# Tuning a minibinder against a YbaK-like domain

The starting design is a 76-residue minibinder with no reliably predicted way of sitting on its target, the YbaK/prolyl-tRNA synthetase associated region from Bacteria candidate phyla. All structures and binding changes here are computed, not measured.

Target sequence: MINQNEIYAKIIQILDNNGVEYKLFSHQEALTYEDLAKVQQEAGFIGTEMKCLVLKANDTFFVYITLQGEKVNFDTIKEKLGVNKIKLCSSEELQEYFGAKPGCAYPFGFAVQYDIYIDPRIYNQNWLLFSPILPTKTVQAKGVDLKKVFDNIENKIEEVTNFNVSVQ

Starting binder sequence: MKISAEILLSGDEVVLEVNGKEYHVLDAYIEDGKVYLSLQRIKDDREVSSIFDEKNGKIEIDDIEYDADDVEMFRY

Each round mutates the current lead, the best binder so far, and is judged against it.

## Round 1: E13P and F74S

Problem: If you try E13P and F74S in the binder, what outcome for binding do you anticipate?

Solution: A predicted decline. Proline removes a charge and constrains a binder loop, while serine replaces an aromatic ring on strand 7. Neither design has a dependable pose, so contacts cannot show which mutation matters.

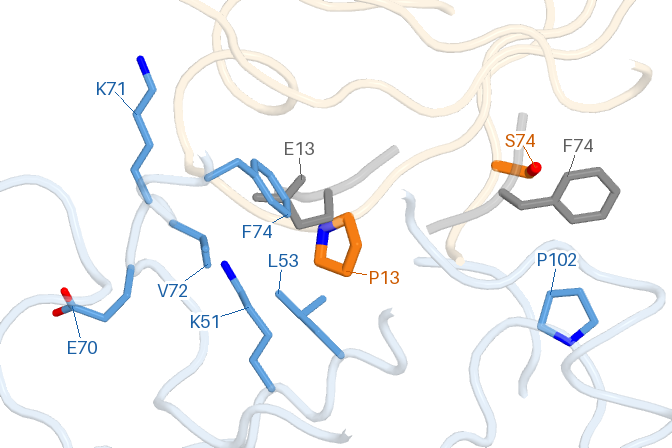
E13P and F74S with target residues including K51, L53 and K71; old side chains are gray, new ones orange and target residues blue. Dashes in these pictures mark polar contacts in a single prediction; some don't hold up in repeat predictions, and the text doesn't count them.

## Round 2: D12E and Y76R

Problem: Judge the variant with D12E and Y76R: does binding to the target drop?

Solution: Yes, it is predicted to drop. An acidic loop residue grows by one carbon, and the binder's terminal tyrosine becomes a positively charged arginine. With the placement uncertain, the cause stays open.

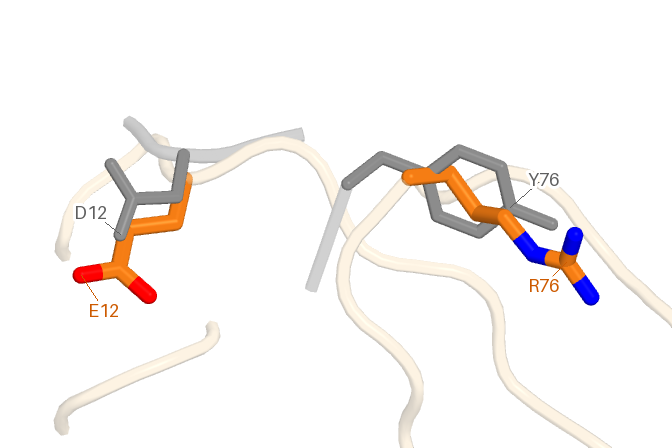
D12E and Y76R, with the old binder overlaid on the new pose and no target residue close enough to draw.

## Round 3: H24F

Problem: What is your verdict on H24F: a help, a hindrance, or neither?

Solution: A hindrance to predicted binding. Phenylalanine keeps a ring on binder strand 2 but lacks histidine's hydrogen-bonding nitrogens. That polarity may matter, though there is no trustworthy pose to check.

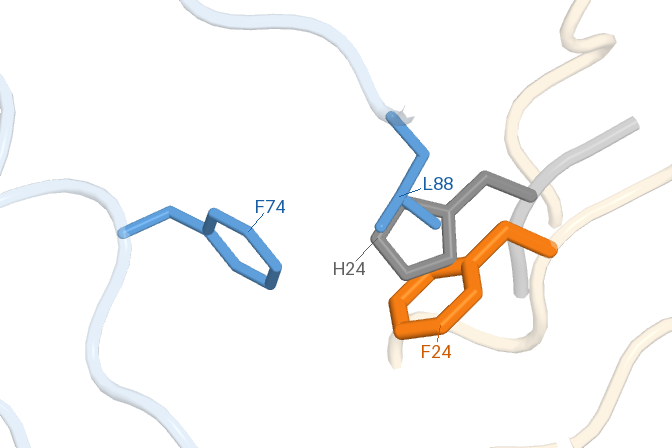
H24F beside target F74 and L88.

## Round 4: K43Q and Y76W

Problem: What do you anticipate for binding if you combine K43Q and Y76W?

Solution: Essentially no predicted change. A binder loop loses a positive charge, and the last residue grows while staying aromatic. Both mutations may be tolerated, or they may cancel. The pose remains unsettled, and neither is kept.

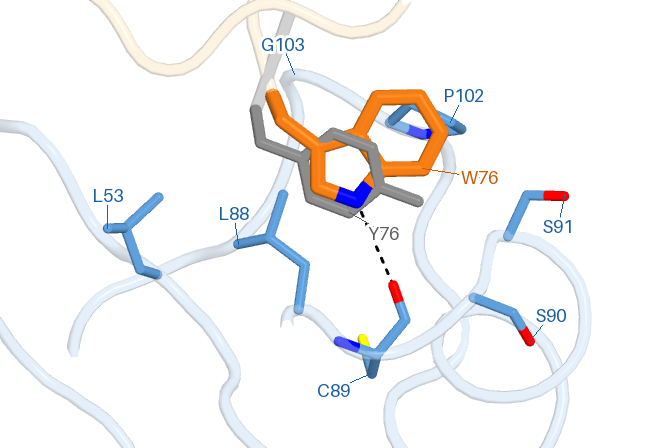
Y76W with target residues including L53, L88 and P102.

## Round 5: Y76E

Problem: Consider the Y76E variant: does binding drop?

Solution: Yes, computed binding drops. Glutamate replaces the binder's terminal ring with a negative charge. Together with rounds 2 and 4, this suggests that position 76 prefers an aromatic side chain, although no reliable contacts back that up here.

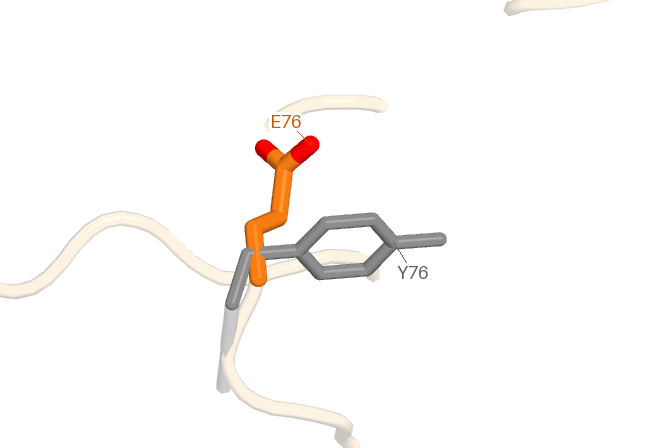
Y76E, with the old binder superimposed on the new pose and no target residue in drawing range.

## Round 6: R75K

Problem: Is R75K a help, a hindrance, or neither for binding the target?

Solution: A predicted hindrance. Lysine preserves the charge on binder strand 7 but gives up arginine's flat guanidinium group, with its several hydrogen-bond donors. Charge alone may not suffice, a tentative reading without a settled pose.

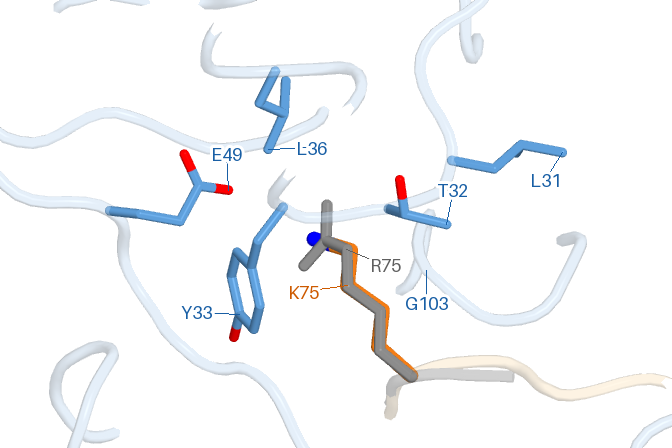
R75K with target residues including Y33, L36 and E49.

## Round 7: E22Y and R75K

Problem: If you pair E22Y with R75K, what outcome do you expect?

Solution: A decline in modelled binding. Trading an acid for an aromatic ring on binder strand 2 does not make up for the lysine substitution. The placement is still too doubtful to interpret, and the starting design remains the current lead.

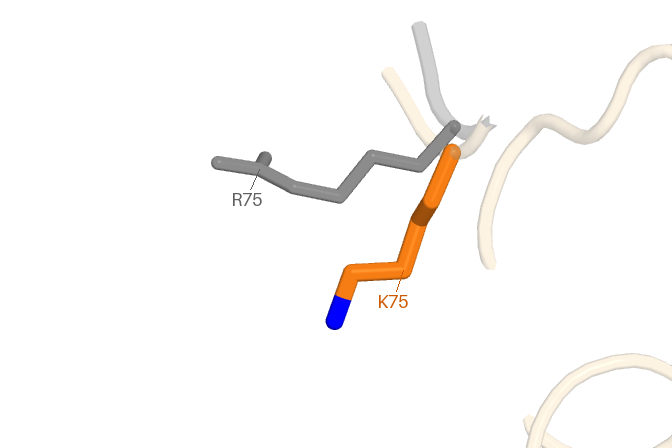
R75K, with the old binder laid over the new pose and no target residue near enough to show.

## Round 8: I42L

Problem: Judge the I42L variant: does binding to the target drop?

Solution: No, predicted binding climbs sharply. The binder now has a credible pose, in which its loop residue L42 rests against target L88 and S90 and hydrogen-bonds through its backbone to target K87.

Leucine is as large as isoleucine but branches one carbon farther from the backbone, which may let the loop fit this surface more comfortably. The I42L variant becomes the current lead.

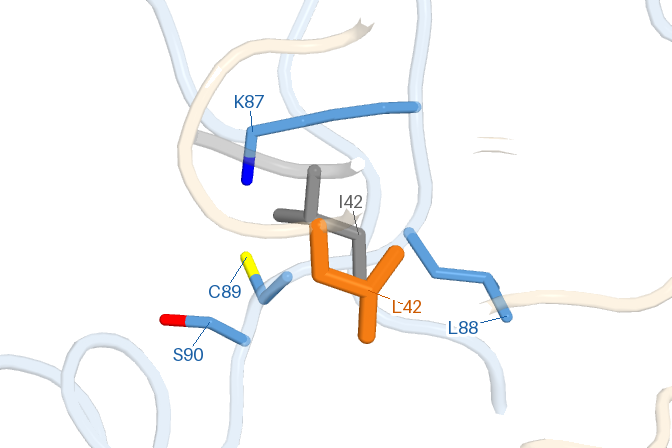
I42L beside target K87, L88, C89 and S90.

## Round 9: D27E

Problem: Could you give your verdict on D27E: a help, a hindrance, or neither?

Solution: A severe hindrance to predicted binding. Neither acid at this strand 2 position holds a steady contact with the target. Elsewhere, binder G11 and D12 lose their backbone hydrogen bonds to target K51 and K71, respectively, and binder M73 stops packing against target Y33. Binder Y76 gains a backbone hydrogen bond to target Q68. The longer side chain may act indirectly, by shifting how the binder sits.

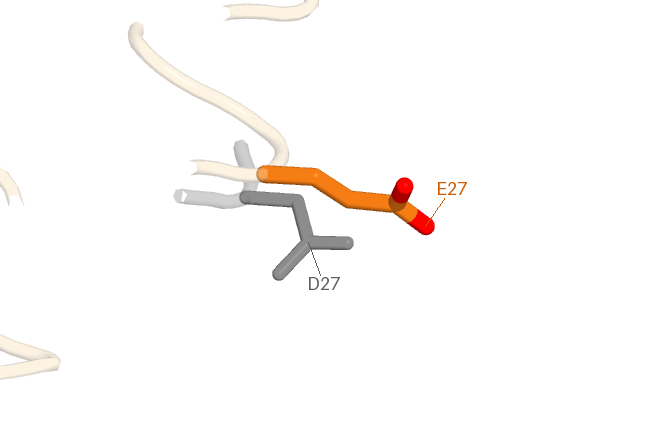
D27E, with no target residue close enough to draw.

## Round 10: G11A and F74V

Problem: If you try G11A with F74V, what do you anticipate for binding?

Solution: A predicted decline. In the binder's loop, A11 keeps glycine's backbone hydrogen bond to target K51 and nestles against target G69 and K71, but the backbone-to-backbone bond with K71 disappears. On binder strand 7, F74 reaches target L31, T32 and P102, whereas the smaller valine reaches only P102.

Binder D12 also loses its hydrogen bond to target Y33, and binder E13 leaves target K71 and V72 while gaining target F74. Either mutation could be responsible.

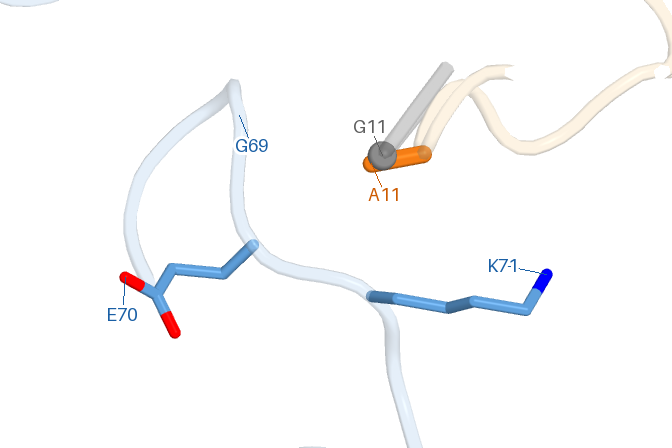
G11A beside target G69, E70 and K71.

## Round 11: M73H

Problem: Weigh up the M73H variant: does binding drop?

Solution: Yes, modelled binding drops. On binder strand 7, methionine lies against target Y33, and their backbones share a hydrogen bond. Histidine keeps the packing without that bond, and binder D12 loses its backbone bond to target K71. A flexible, nonpolar chain may suit this spot better than a rigid, polar ring.

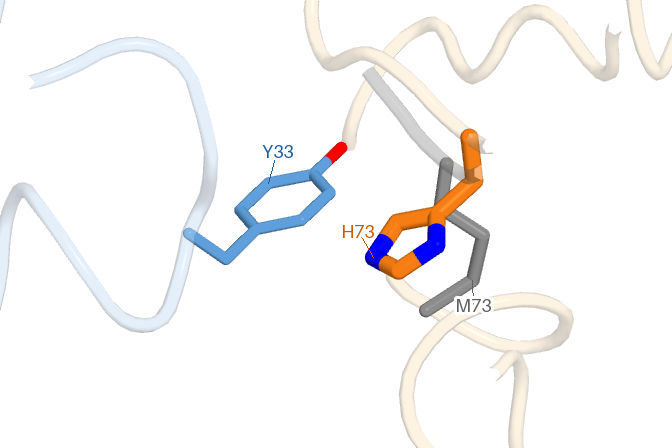
M73H beside target Y33.

## Round 12: K43H

Problem: How do you rate K43H: a help, a hindrance, or neither?

Solution: A major hindrance to computed binding. Histidine shortens this binder loop side chain and largely removes its charge, but neither residue touches the target consistently. Binder D45 gains packing against target K85. These contacts do not explain the loss.

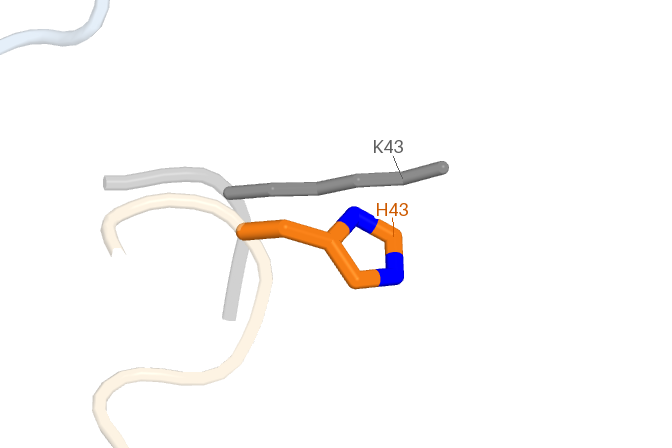
K43H, with no target residue in drawing range.

## Round 13: I7T and Y76V

Problem: What outcome for binding do you expect from I7T and Y76V?

Solution: A steep predicted decline. On binder helix 1, I7 leans on target Y33, a contact that the smaller, polar threonine does not hold. At the binder's end, tyrosine meets target L88, L94 and P102, while valine meets L53 and L88.

Binder G11 and D12 lose hydrogen bonds to target K71, and D12 another to target Y33, although binder E13 picks up target F74. Reduced nonpolar coverage is a plausible cause, but the two mutations cannot be separated.

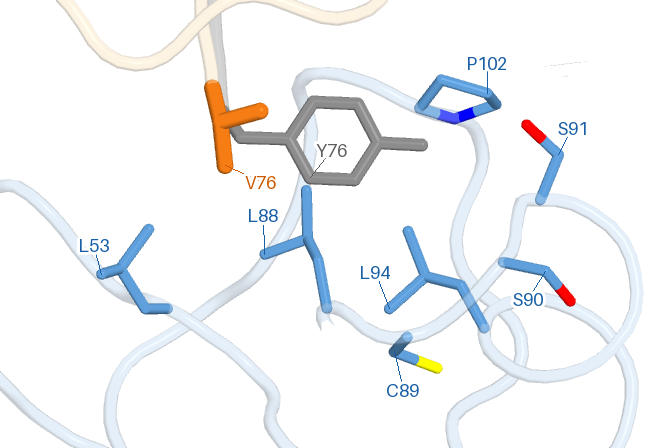
Y76V with target residues including L53, L88, L94 and P102.

## Round 14: E13D and M73H

Problem: Judge E13D together with M73H: does binding drop?

Solution: Yes, it is predicted to drop. Binder loop residue E13 forms salt bridges with target K51 and K71. The shorter aspartate bridges only to K51 and no longer packs against target K51 or L53, though it touches K71 and keeps its contacts with V72. Binder H73 merely grazes target T32 and Y33.

Binder I7, G11 and D12 each lose a contact, while binder L26 gains a backbone bond to target K71 and binder Y76 reaches target L53. Since M73H is unfavorable alone, the effect of E13D is unclear.

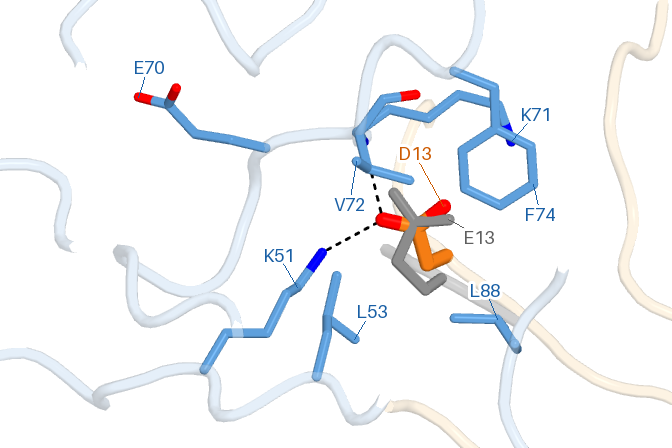
E13D with target residues including K51, L53, K71 and V72.

## Round 15: G11A and L26R

Problem: What is your verdict on G11A with L26R: a help, a hindrance, or neither?

Solution: A help to predicted binding. On binder strand 2, L26 only brushes target K71. Arginine instead lies against target F74, forms a salt bridge with target D75 and hydrogen-bonds to the backbone of target I86. Its long stem and charged tip suit an aromatic ring next to an acid.

Binder A11 keeps the bond to target K51 and trades its backbone pairing with target K71 for packing against G69, E70 and K71. Binder Y76 gains contacts with target L53 and V54. Binder E13 exchanges target K71 and V72 for target F74, and binder D12 loses its bond to K71.

Round 10 makes arginine the likelier contributor, but neither mutation is tested alone. Both are carried forward.

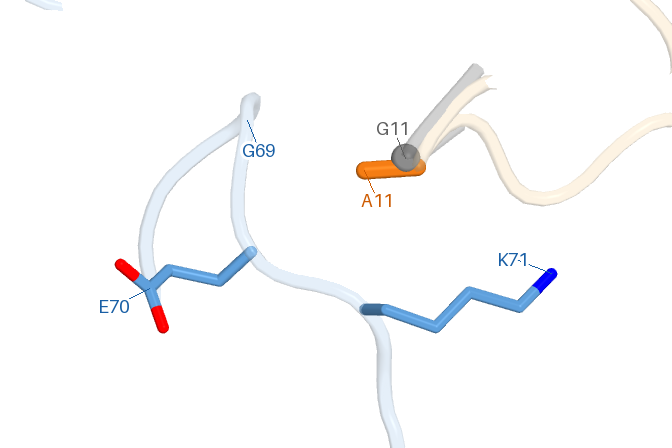
G11A next to target G69, E70 and K71.

## What this target wants

The best design combines G11A, L26R and I42L, and is predicted to bind far better than the start, with a confidently modelled interface.

Final binder sequence: MKISAEILLSADEVVLEVNGKEYHVRDAYIEDGKVYLSLQRLKDDREVSSIFDEKNGKIEIDDIEYDADDVEMFRY

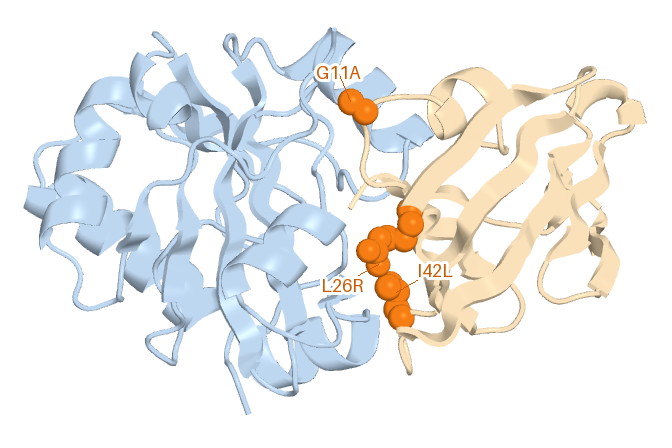
The whole final complex, with the target pale blue, the binder pale orange and the side chains of G11A, L26R and I42L as orange spheres.

The predictions favor nonpolar and aromatic cover over two target patches. Binder L42, H24 and Y76 gather around target L88, with Y76 extending to target L53 and L94. Binder M1, I7, M73 and R75 surround target Y33. Leucine at binder position 42 has the clearest support, as the only gain traced to a single mutation.

They also favor long, complementary charged side chains: binder E13 for target K51, binder R26 for target D75 and binder R75 for target E49. Hydrogen bonds add to these, from the backbone of the binder's small A11 to target K51, and from binder D12, E22 and Q40 to target Y33, S91 and I86, respectively.

In the binder, the predictions argue against a charge at 76, histidine at 43 or 73 and, less certainly, smaller side chains at 7, 74 and 76. Even mild-looking swaps call for caution: H24F and R75K lower predicted binding in the starting design, and D27E lowers it sharply after I42L without steadily touching the target.